Designing a Minibinder for Segregation and Condensation Protein B

An exposed phenylalanine, set on a strand among threonines and a glutamine, is the most distinctive residue of the site studied here. Beside it run helices that offer a greasy surface edged with charge. The target is segregation and condensation protein B from Bacteria, which helps chromosomes condense and separate. The binder is a minibinder of 76 residues built mainly from three helices. All structures are computed models, and each verdict on binding comes from calculated interface scores, not from experiment.

Target sequence: MDNHGILESLLFTAGDEGLDEKQLLEILDISKDQLVELIENYSSHGLIIQRFGTTYVLTTKKEAATYIEQLIEQKSQMKLSQAAMEVLSIIAYNQPLSRSDIELIRSIKFRMVRSRH

Starting binder sequence: MSRFERYMEILRAQGENGARVELSQFDSVEEAEDAYEAAKFILRAVRNVRHDDPELERNARDLVDKLGEALEEARR

Computed backbone of the complex, before any changes:
Amino acid sequence: MDNHGILESLLFTAGDEGLDEKQLLEILDISKDQLVELIENYSSHGLIIQRFGTTYVLTTKKEAATYIEQLIEQKSQMKLSQAAMEVLSIIAYNQPLSRSDIELIRSIKFRMVRSRH
Amino acid sequence: MSRFERYMEILRAQGENGARVELSQFDSVEEAEDAYEAAKFILRAVRNVRHDDPELERNARDLVDKLGEALEEARR
Repeated sequence: MDNHGILESLLFTAGDEGLDEKQLLEILDISKDQLVELIENYSSHGLIIQRFGTTYVLTTKKEAATYIEQLIEQKSQMKLSQAAMEVLSIIAYNQPLSRSDIELIRSIKFRMVRSRH
Repeated sequence: MSRFERYMEILRAQGENGARVELSQFDSVEEAEDAYEAAKFILRAVRNVRHDDPELERNARDLVDKLGEALEEARR
């Protein structure tokens, strides 16, 4: 298996956490310039490699987004419990709120914000 | 507006100020763990559905990072 296949396999295995540049250089035993070339030349039917900070993550092509959004919507009821969404909303709005922010909180059936002293 | 878009609006509300995560915001460690799993799901969704919005990805990632730090704090 060549380095393109190894790179793809590593990022697939790492999942959402991705792999840091340093880890990839060590595992593949290549130079930074070789890694950059592998990333820039990556090609598949539906997948891409994105970089966030120094971490590389295998994600999906922009053209697939509308299909993936349907999948995300289906999974959100199971993955995003009402309780978790209420807590995340409190955390996100623990700062000045716009009118739009207030309307969004109201539309999610938000548990009342608790004041803690 | 779709359900997914509603979730993205929460993240956009963070803006430049970033999230504030403190252990006192949770009734239990389990509540914080549930929030952490939900935040990770949202980050994955943003990365695969909203490619054009690097600030949204940054806000989602910041939330995940801060929740992870708070949970590590709780384990000590």

The starting binder is the first parent sequence. Each step tests one or two substitutions on the current parent sequence, and a variant replaces it only if the calculation places it ahead.

Problem: Phe26 lies in the loop between the binder's first two helices. What happens with F26D, which puts a short acid there?

Solution: F26D is strongly disfavored by the calculation, and the parent sequence stays. Phe26 packs against the target's Val87 and Ile91, whereas the model finds no dependable placement for the Asp26 variant. Probably a negative charge suits this nonpolar patch poorly.

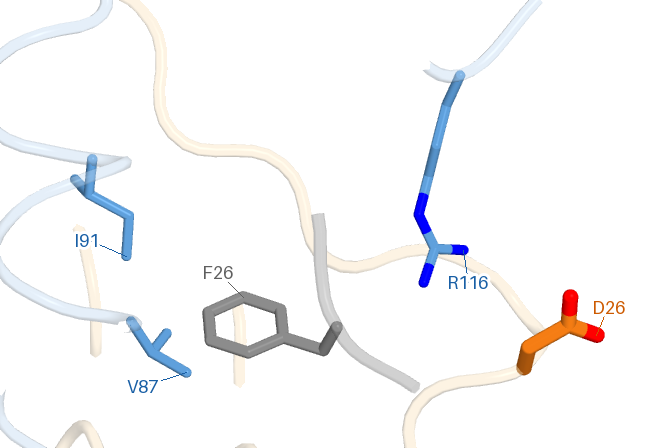
Close-up of F26D, the variant laid onto the earlier design's pose, with the old side chain gray, the new one orange and the target's Val87, Ile91 and Arg116 blue. Each close-up shows one of several predicted models, with close polar atoms joined by dashes; the text follows the consensus of the predictions, so the two can differ.

Problem: Glu57 sits on the binder's third helix. How does E57I, a change from acid to branched hydrocarbon, fare?

Solution: It underperforms in silico by a wide margin and is dropped. Glu57 rests against the target's Phe52, but with Ile57 the predicted complex is no longer reliable. Isoleucine might be expected to suit an aromatic neighbor, so the contacts leave this result unexplained.

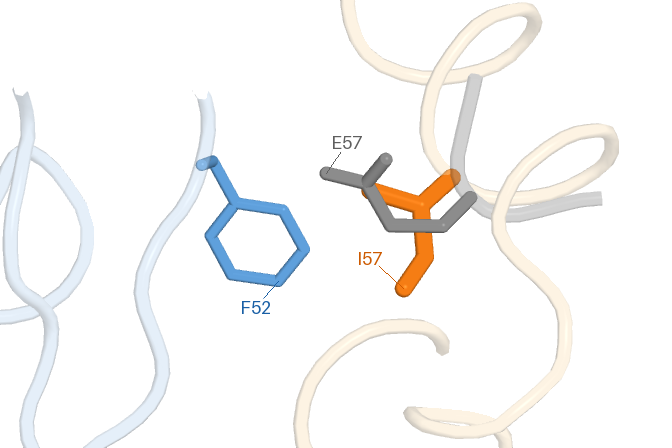
Close-up of E57I, with the target's Phe52.

Problem: Arg50 is in the loop after the second helix. What does R50E, a full reversal of charge, do?

Solution: The variant is predicted to bind far worse, so Arg50 remains. In the parent sequence it forms a salt bridge with the target's Glu69; with Glu50, no trustworthy pose emerges. The likely reason is that two acids now face each other where opposite charges had paired.

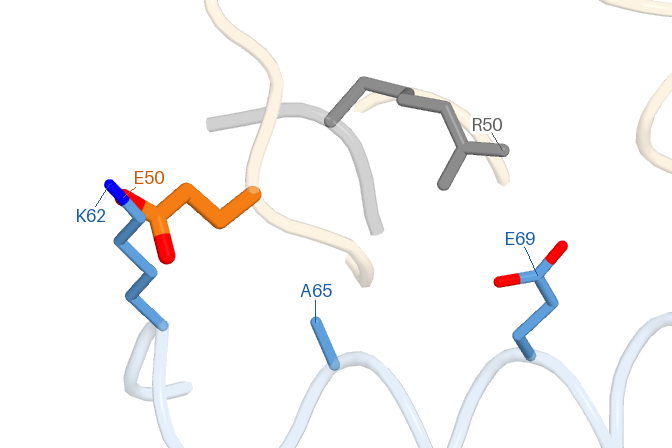
Close-up of R50E, the variant laid onto the earlier design's pose, with the target's Lys62, Ala65 and Glu69.

Problem: Asp27 is the loop neighbor of Phe26. Does D27N, which removes its charge but keeps its approximate size, matter?

Solution: The calculation sees practically no difference, and Asp27 is kept. It only skims the target's Arg111, and Asn27 makes similarly loose approaches to several residues between Arg99 and Ser115. A charge without a firm partner may simply be cheap to lose. Elsewhere, the binder's Glu5 comes near the target's Glu73, an acid beside an acid.

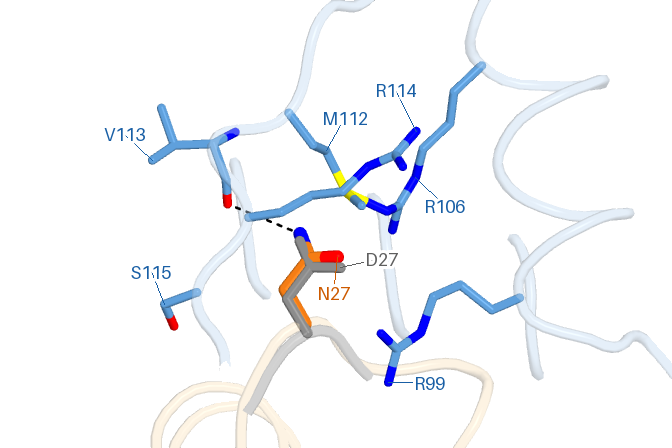
Close-up of D27N, the old binder laid onto the new pose, with the target's Arg99, Arg106, Met112, Val113, Arg114 and Ser115.

Problem: Tyr7 and Gln14 both lie on the first helix. What do Y7L + Q14I do together?

Solution: The pair outperforms the parent sequence in silico and becomes the new parent. Tyr7 packs on the target's Met85; Leu7 reaches Leu80 as well. Position 14 stays against Ala92, now through a nonpolar side chain, which may suit that surface better than an amide. Nearby, Ile10 gains Leu88 and Ala13 gains Ala92, while Phe26 loses Ile91. This step alone cannot divide the credit.

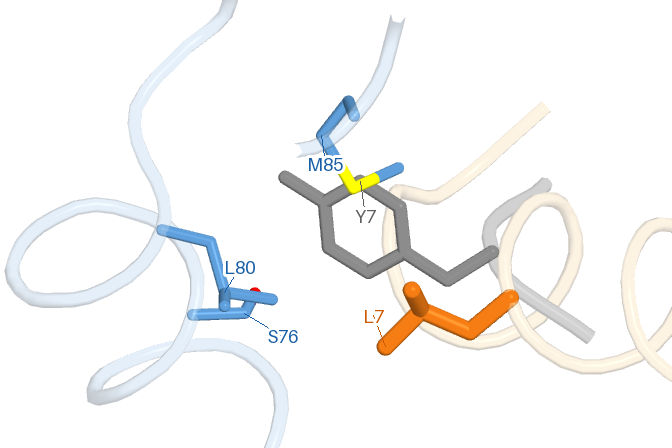
Close-up of Y7L, with the target's Ser76, Leu80 and Met85.

Problem: Leu63 is on the third helix. Is L63I, which keeps the size and greasiness but moves the branch, a neutral change?

Solution: No: L63I is predicted to bind much worse, and Leu63 stays. Leucine packs on the target's Leu88, while Ile63 shifts to Ile91. Arg3 also loses its side-chain hydrogen bond to the backbone of Leu80, and Glu31 its packing on Val87. Perhaps the different shape fits less well, since polarity is unchanged.

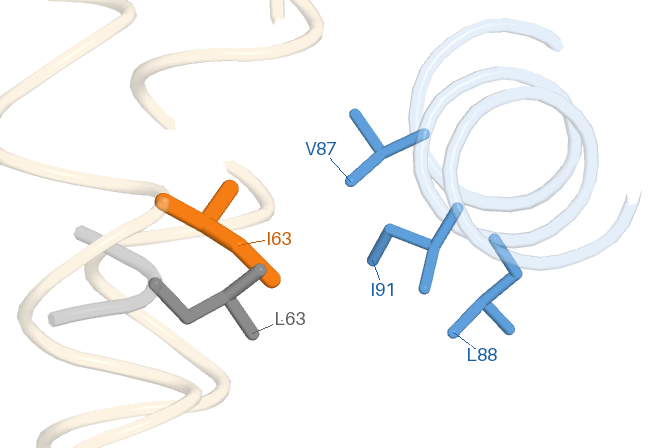
Close-up of L63I, with the target's Val87, Leu88 and Ile91.

Problem: His51 follows Arg50 in the loop. What is the effect of H51P?

Solution: H51P is heavily disfavored by the calculation and goes no further. The His51 side chain hydrogen-bonds to the backbone of the target's Thr60 and packs on Lys62; Pro51 merely comes near Gln50. Proline's side chain cannot hydrogen-bond, which plausibly accounts for part of the loss. Asn48 also gives up its bond to the Thr60 backbone, and Glu31 its salt bridge with Arg106.

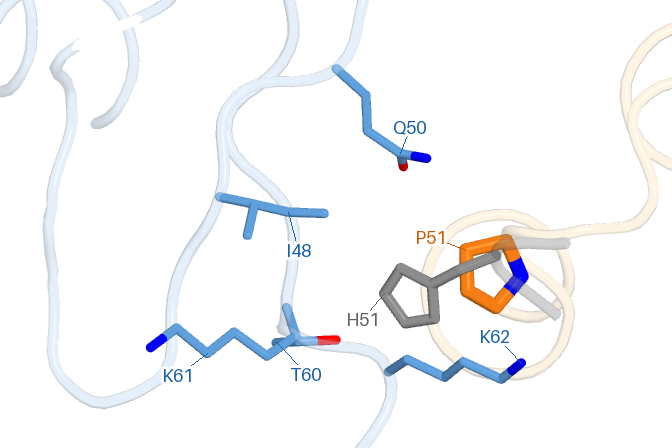
Close-up of H51P, with the target's Ile48, Gln50, Thr60, Lys61 and Lys62.

Problem: Arg6 is on the first helix, beside Tyr7's old position, now Leu7. Can R6M trade its charge for a flexible nonpolar chain?

Solution: The trade comes out about even, so the parent sequence keeps Arg6. That arginine packs on the target's Met85 but sits near Lys109, a like charge. Met6 avoids the clash of charges yet scarcely meets Met85, and Glu31 loses its salt bridge with Arg106. Relief and loss may roughly cancel.

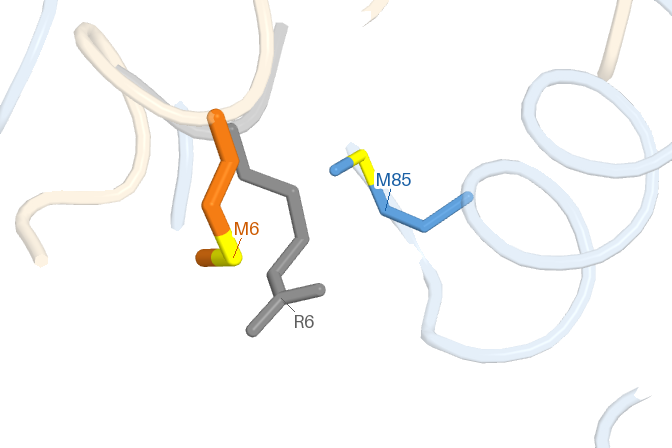
Close-up of R6M, with the target's Met85.

Problem: Phe4 is on the first helix and Ala38 on the second. What follows from F4I + A38K?

Solution: Together they underperform badly in silico, and neither is carried forward. Ile4 keeps the target's Ile72 and its backbone hydrogen bond to Glu73 but loses Glu69. Lys38 gains contacts, packing on Lys79, Leu80 and Ala84 and bonding to the Lys79 backbone. One possible cost is the placement of a second positive charge beside Lys79, though the step does not separate the two substitutions.

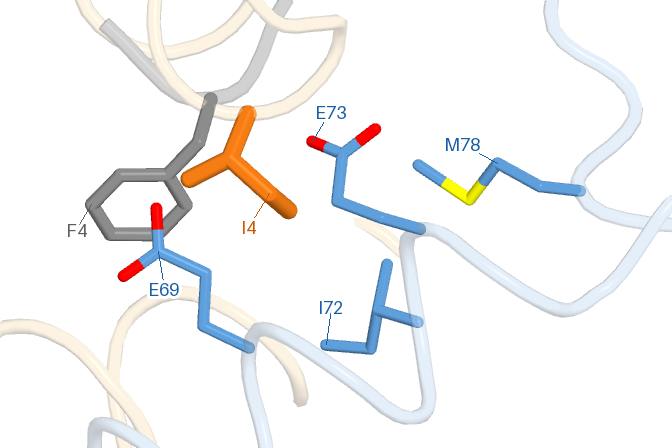
Close-up of F4I, with the target's Glu69, Ile72, Glu73 and Met78.

Problem: Position 7 holds leucine in the parent sequence. What if L7Y restores the tyrosine while Ile14 stays?

Solution: L7Y is favored by the calculation, and the parent sequence now has Tyr7 with Ile14. Tyr7 packs on the same target residues as Leu7 did, Leu80 and Met85. Arg3 changes partners, its side chain now bonding to the backbones of Ile72 and Lys75, while Phe4 loses Ile72. The larger aromatic ring may fill this surface better. The result also bears on the earlier pair: Q14I alone now separates the parent from the starting binder, so the predicted gain does not need Leu7.

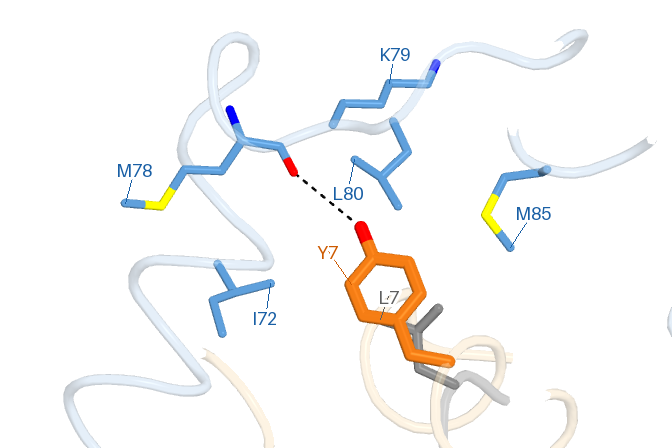
Close-up of L7Y, with the target's Ile72, Met78, Lys79, Leu80 and Met85.

Problem: Asn48 is near the end of the second helix. Can N48H, another polar side chain, stand in?

Solution: It scores level with the parent sequence, which is left unchanged. Asn48 bonds to both the backbone and side chain of the target's Thr60. His48 keeps the side-chain bond and the packing on Thr60 and Ile68, adds Thr59, and loses the bond to the backbone. Both residues can hydrogen-bond, which may be why the exchange is tolerated.

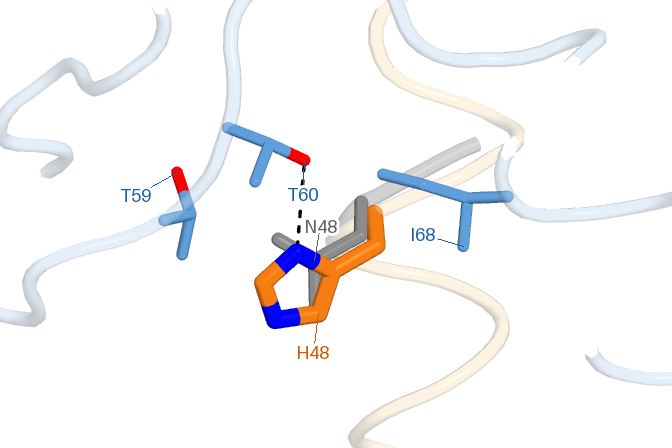
Close-up of N48H, with the target's Thr59, Thr60 and Ile68.

Problem: Ala39 is on the second helix. What does A39R, a long charged side chain for a tiny one, do?

Solution: The variant is predicted to bind far worse, and Ala39 is retained. Alanine only grazes the target's Leu88, but Arg39 leaves the model without a convincing pose. Bulk and charge probably cannot be absorbed at this spot.

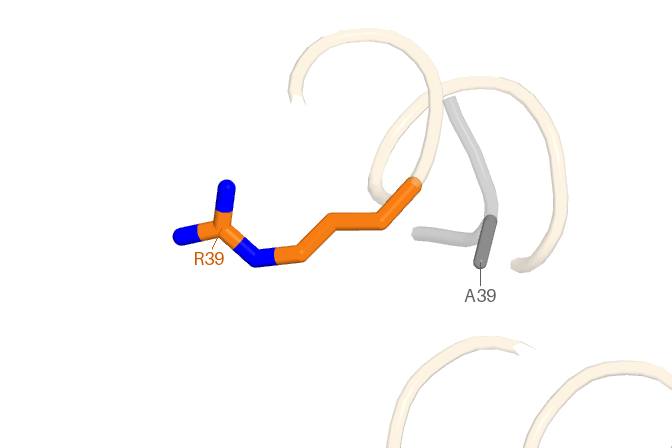
Close-up of A39R, with no target residue close enough to be drawn.

Problem: Position 4 returns, this time by itself. How does F4M compare with phenylalanine?

Solution: F4M is predicted to bind better and joins the parent sequence. Phe4 packs on the target's Glu69; Met4 touches both Glu69 and Ile72, and the backbone hydrogen bond to Glu73 survives. A flexible nonpolar chain may adapt well to this mixed surface. Arg20 also gains Pro96, and Asp52 gains packing on Lys62.

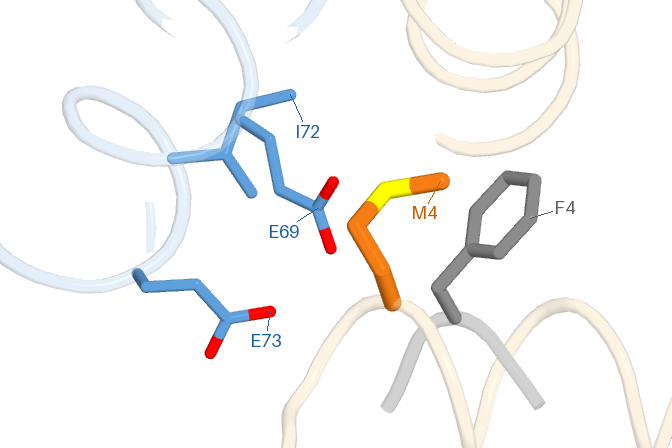
Close-up of F4M, with the target's Glu69, Ile72 and Glu73.

Problem: Gly18 is in the first loop and Glu31 on the second helix. What do two large aromatics, G18Y + E31W, bring?

Solution: The double variant is strongly disfavored by the calculation and set aside. Tyr18 finds no lasting contact with the target, and Trp31 packs on Val87 just as Glu31 did. Meanwhile Phe26 loses Val87 and Arg20 loses Pro96. The added bulk may disturb neighboring contacts, but the blame cannot be assigned to either substitution.

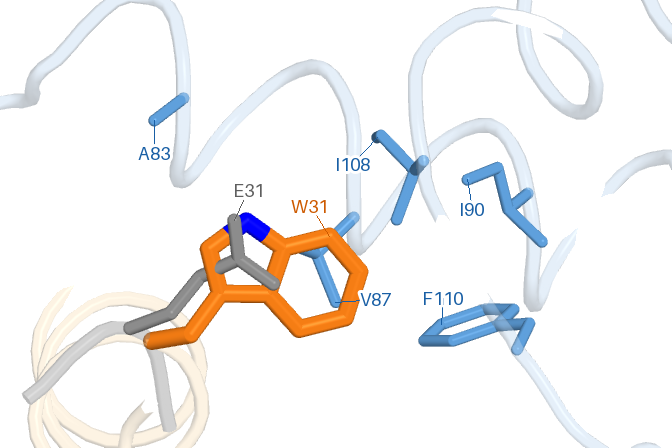
Close-up of E31W, with the target's Ala83, Val87, Ile90, Ile108 and Phe110.

Problem: Gln25 is in the loop just before Phe26. Does Q25K, which adds a positive charge, help?

Solution: Q25K underperforms in silico, by a clear but not drastic amount, so Gln25 stays. Glutamine lies loosely near the target's Ile91 and Asn94, while Lys25 packs on Ser98. A contact is gained, and the listed changes do not explain the poorer result.

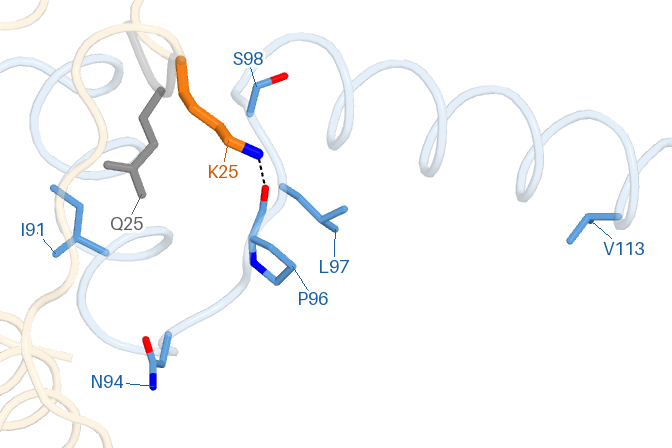
Close-up of Q25K, with the target's Ile91, Asn94, Pro96, Leu97, Ser98 and Val113.

Problem: Glu57 is tested again. Does E57T, smaller and uncharged but still polar, serve?

Solution: It is predicted to bind much worse, and glutamate remains. Thr57 still packs on the target's Phe52, so that contact is not what separates them. Elsewhere Arg50 loses its salt bridge with Glu69, Ile10 loses Met85, and Asp52 loses its packing on Lys62. The negative charge may matter here, since both uncharged replacements fare badly.

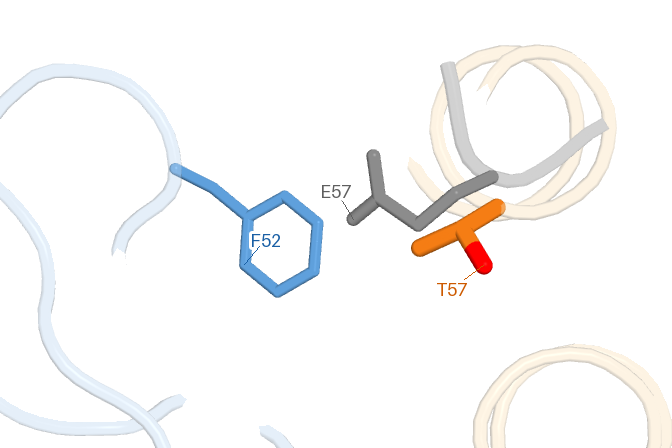
Close-up of E57T, with the target's Phe52.

Problem: Arg3 is near the start of the first helix. What is lost with R3A?

Solution: R3A is disfavored by the calculation, and Arg3 is kept. Its side chain bonds to the backbones of the target's Ile72 and Lys75 and packs on Lys79. Ala3 retains only the backbone hydrogen bond to Glu73 and packing on that residue. Alanine is too short and nonpolar to replace the side-chain bonds, a likely reason for the drop, despite new packing by Phe41, Ile42 and Ala45.

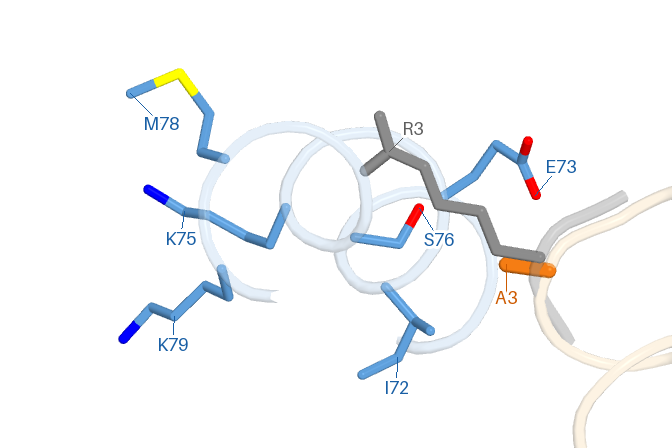
Close-up of R3A, with the target's Ile72, Glu73, Lys75, Ser76, Met78 and Lys79.

Problem: R6M comes back with a companion on the same helix. How do R6M + E16Q fare?

Solution: The pair is predicted to bind far worse, leaving the parent sequence as it was. Met6 moves from the target's Met85 to Ile108, and Arg3 loses its bond to the Lys75 backbone. Position 16 has no steady target contact before or after. R6M alone was neutral in an earlier parent sequence, but that background differed, so the cause stays open.

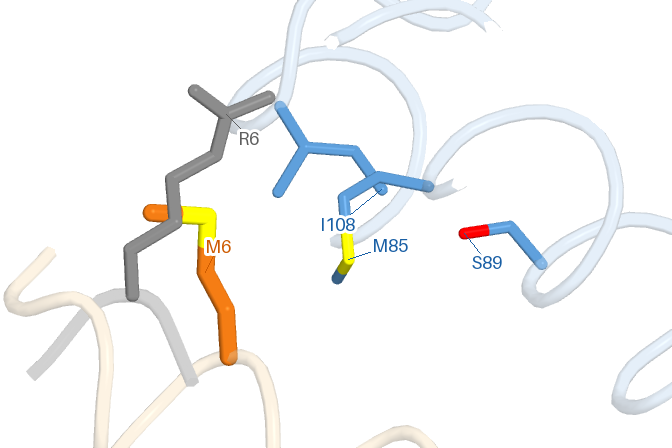
Close-up of R6M, with the target's Met85, Ser89 and Ile108.

The best design overall is therefore the parent sequence that came out of F4M. It differs from the starting binder by F4M and Q14I, and is predicted to bind far better.

Final binder sequence: MSRMERYMEILRAIGENGARVELSQFDSVEEAEDAYEAAKFILRAVRNVRHDDPELERNARDLVDKLGEALEEARR

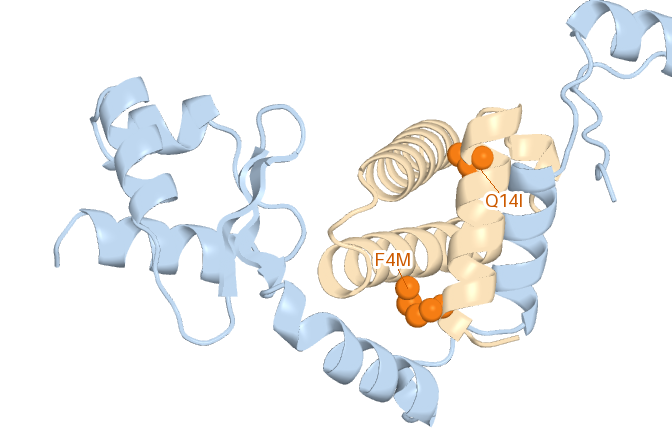
The whole final complex, with the target pale blue, the binder pale orange and the side chains that differ from the start shown as orange spheres.

What does this target want from a binder? Along the first helix, the predictions favor methionine at 4 against Glu69 and Ile72, tyrosine at 7 against Leu80 and Met85, and isoleucine at 14 against Ile91 and Ala92. They also favor arginine at 3, whose side chain reaches the target's backbone. Phe26 and Leu63 do best left as they are: an acid at 26, or even isoleucine at 63, scores far worse.

At the polar end, the predictions favor Arg50 facing Glu69, His51 at Thr60 and Lys62, and a hydrogen-bonding residue at 48, either asparagine or histidine. Glu57 beside Phe52 is worth keeping, although its contacts do not fully show why.

The calculation advises against reversing the charge at 50, placing proline at 51 or putting arginine at 39. Lysine at 25 is a milder risk. Lysine at 38 and large aromatics at 18 and 31 appeared only in poor pairs, so caution there is provisional, as is any verdict on methionine at 6.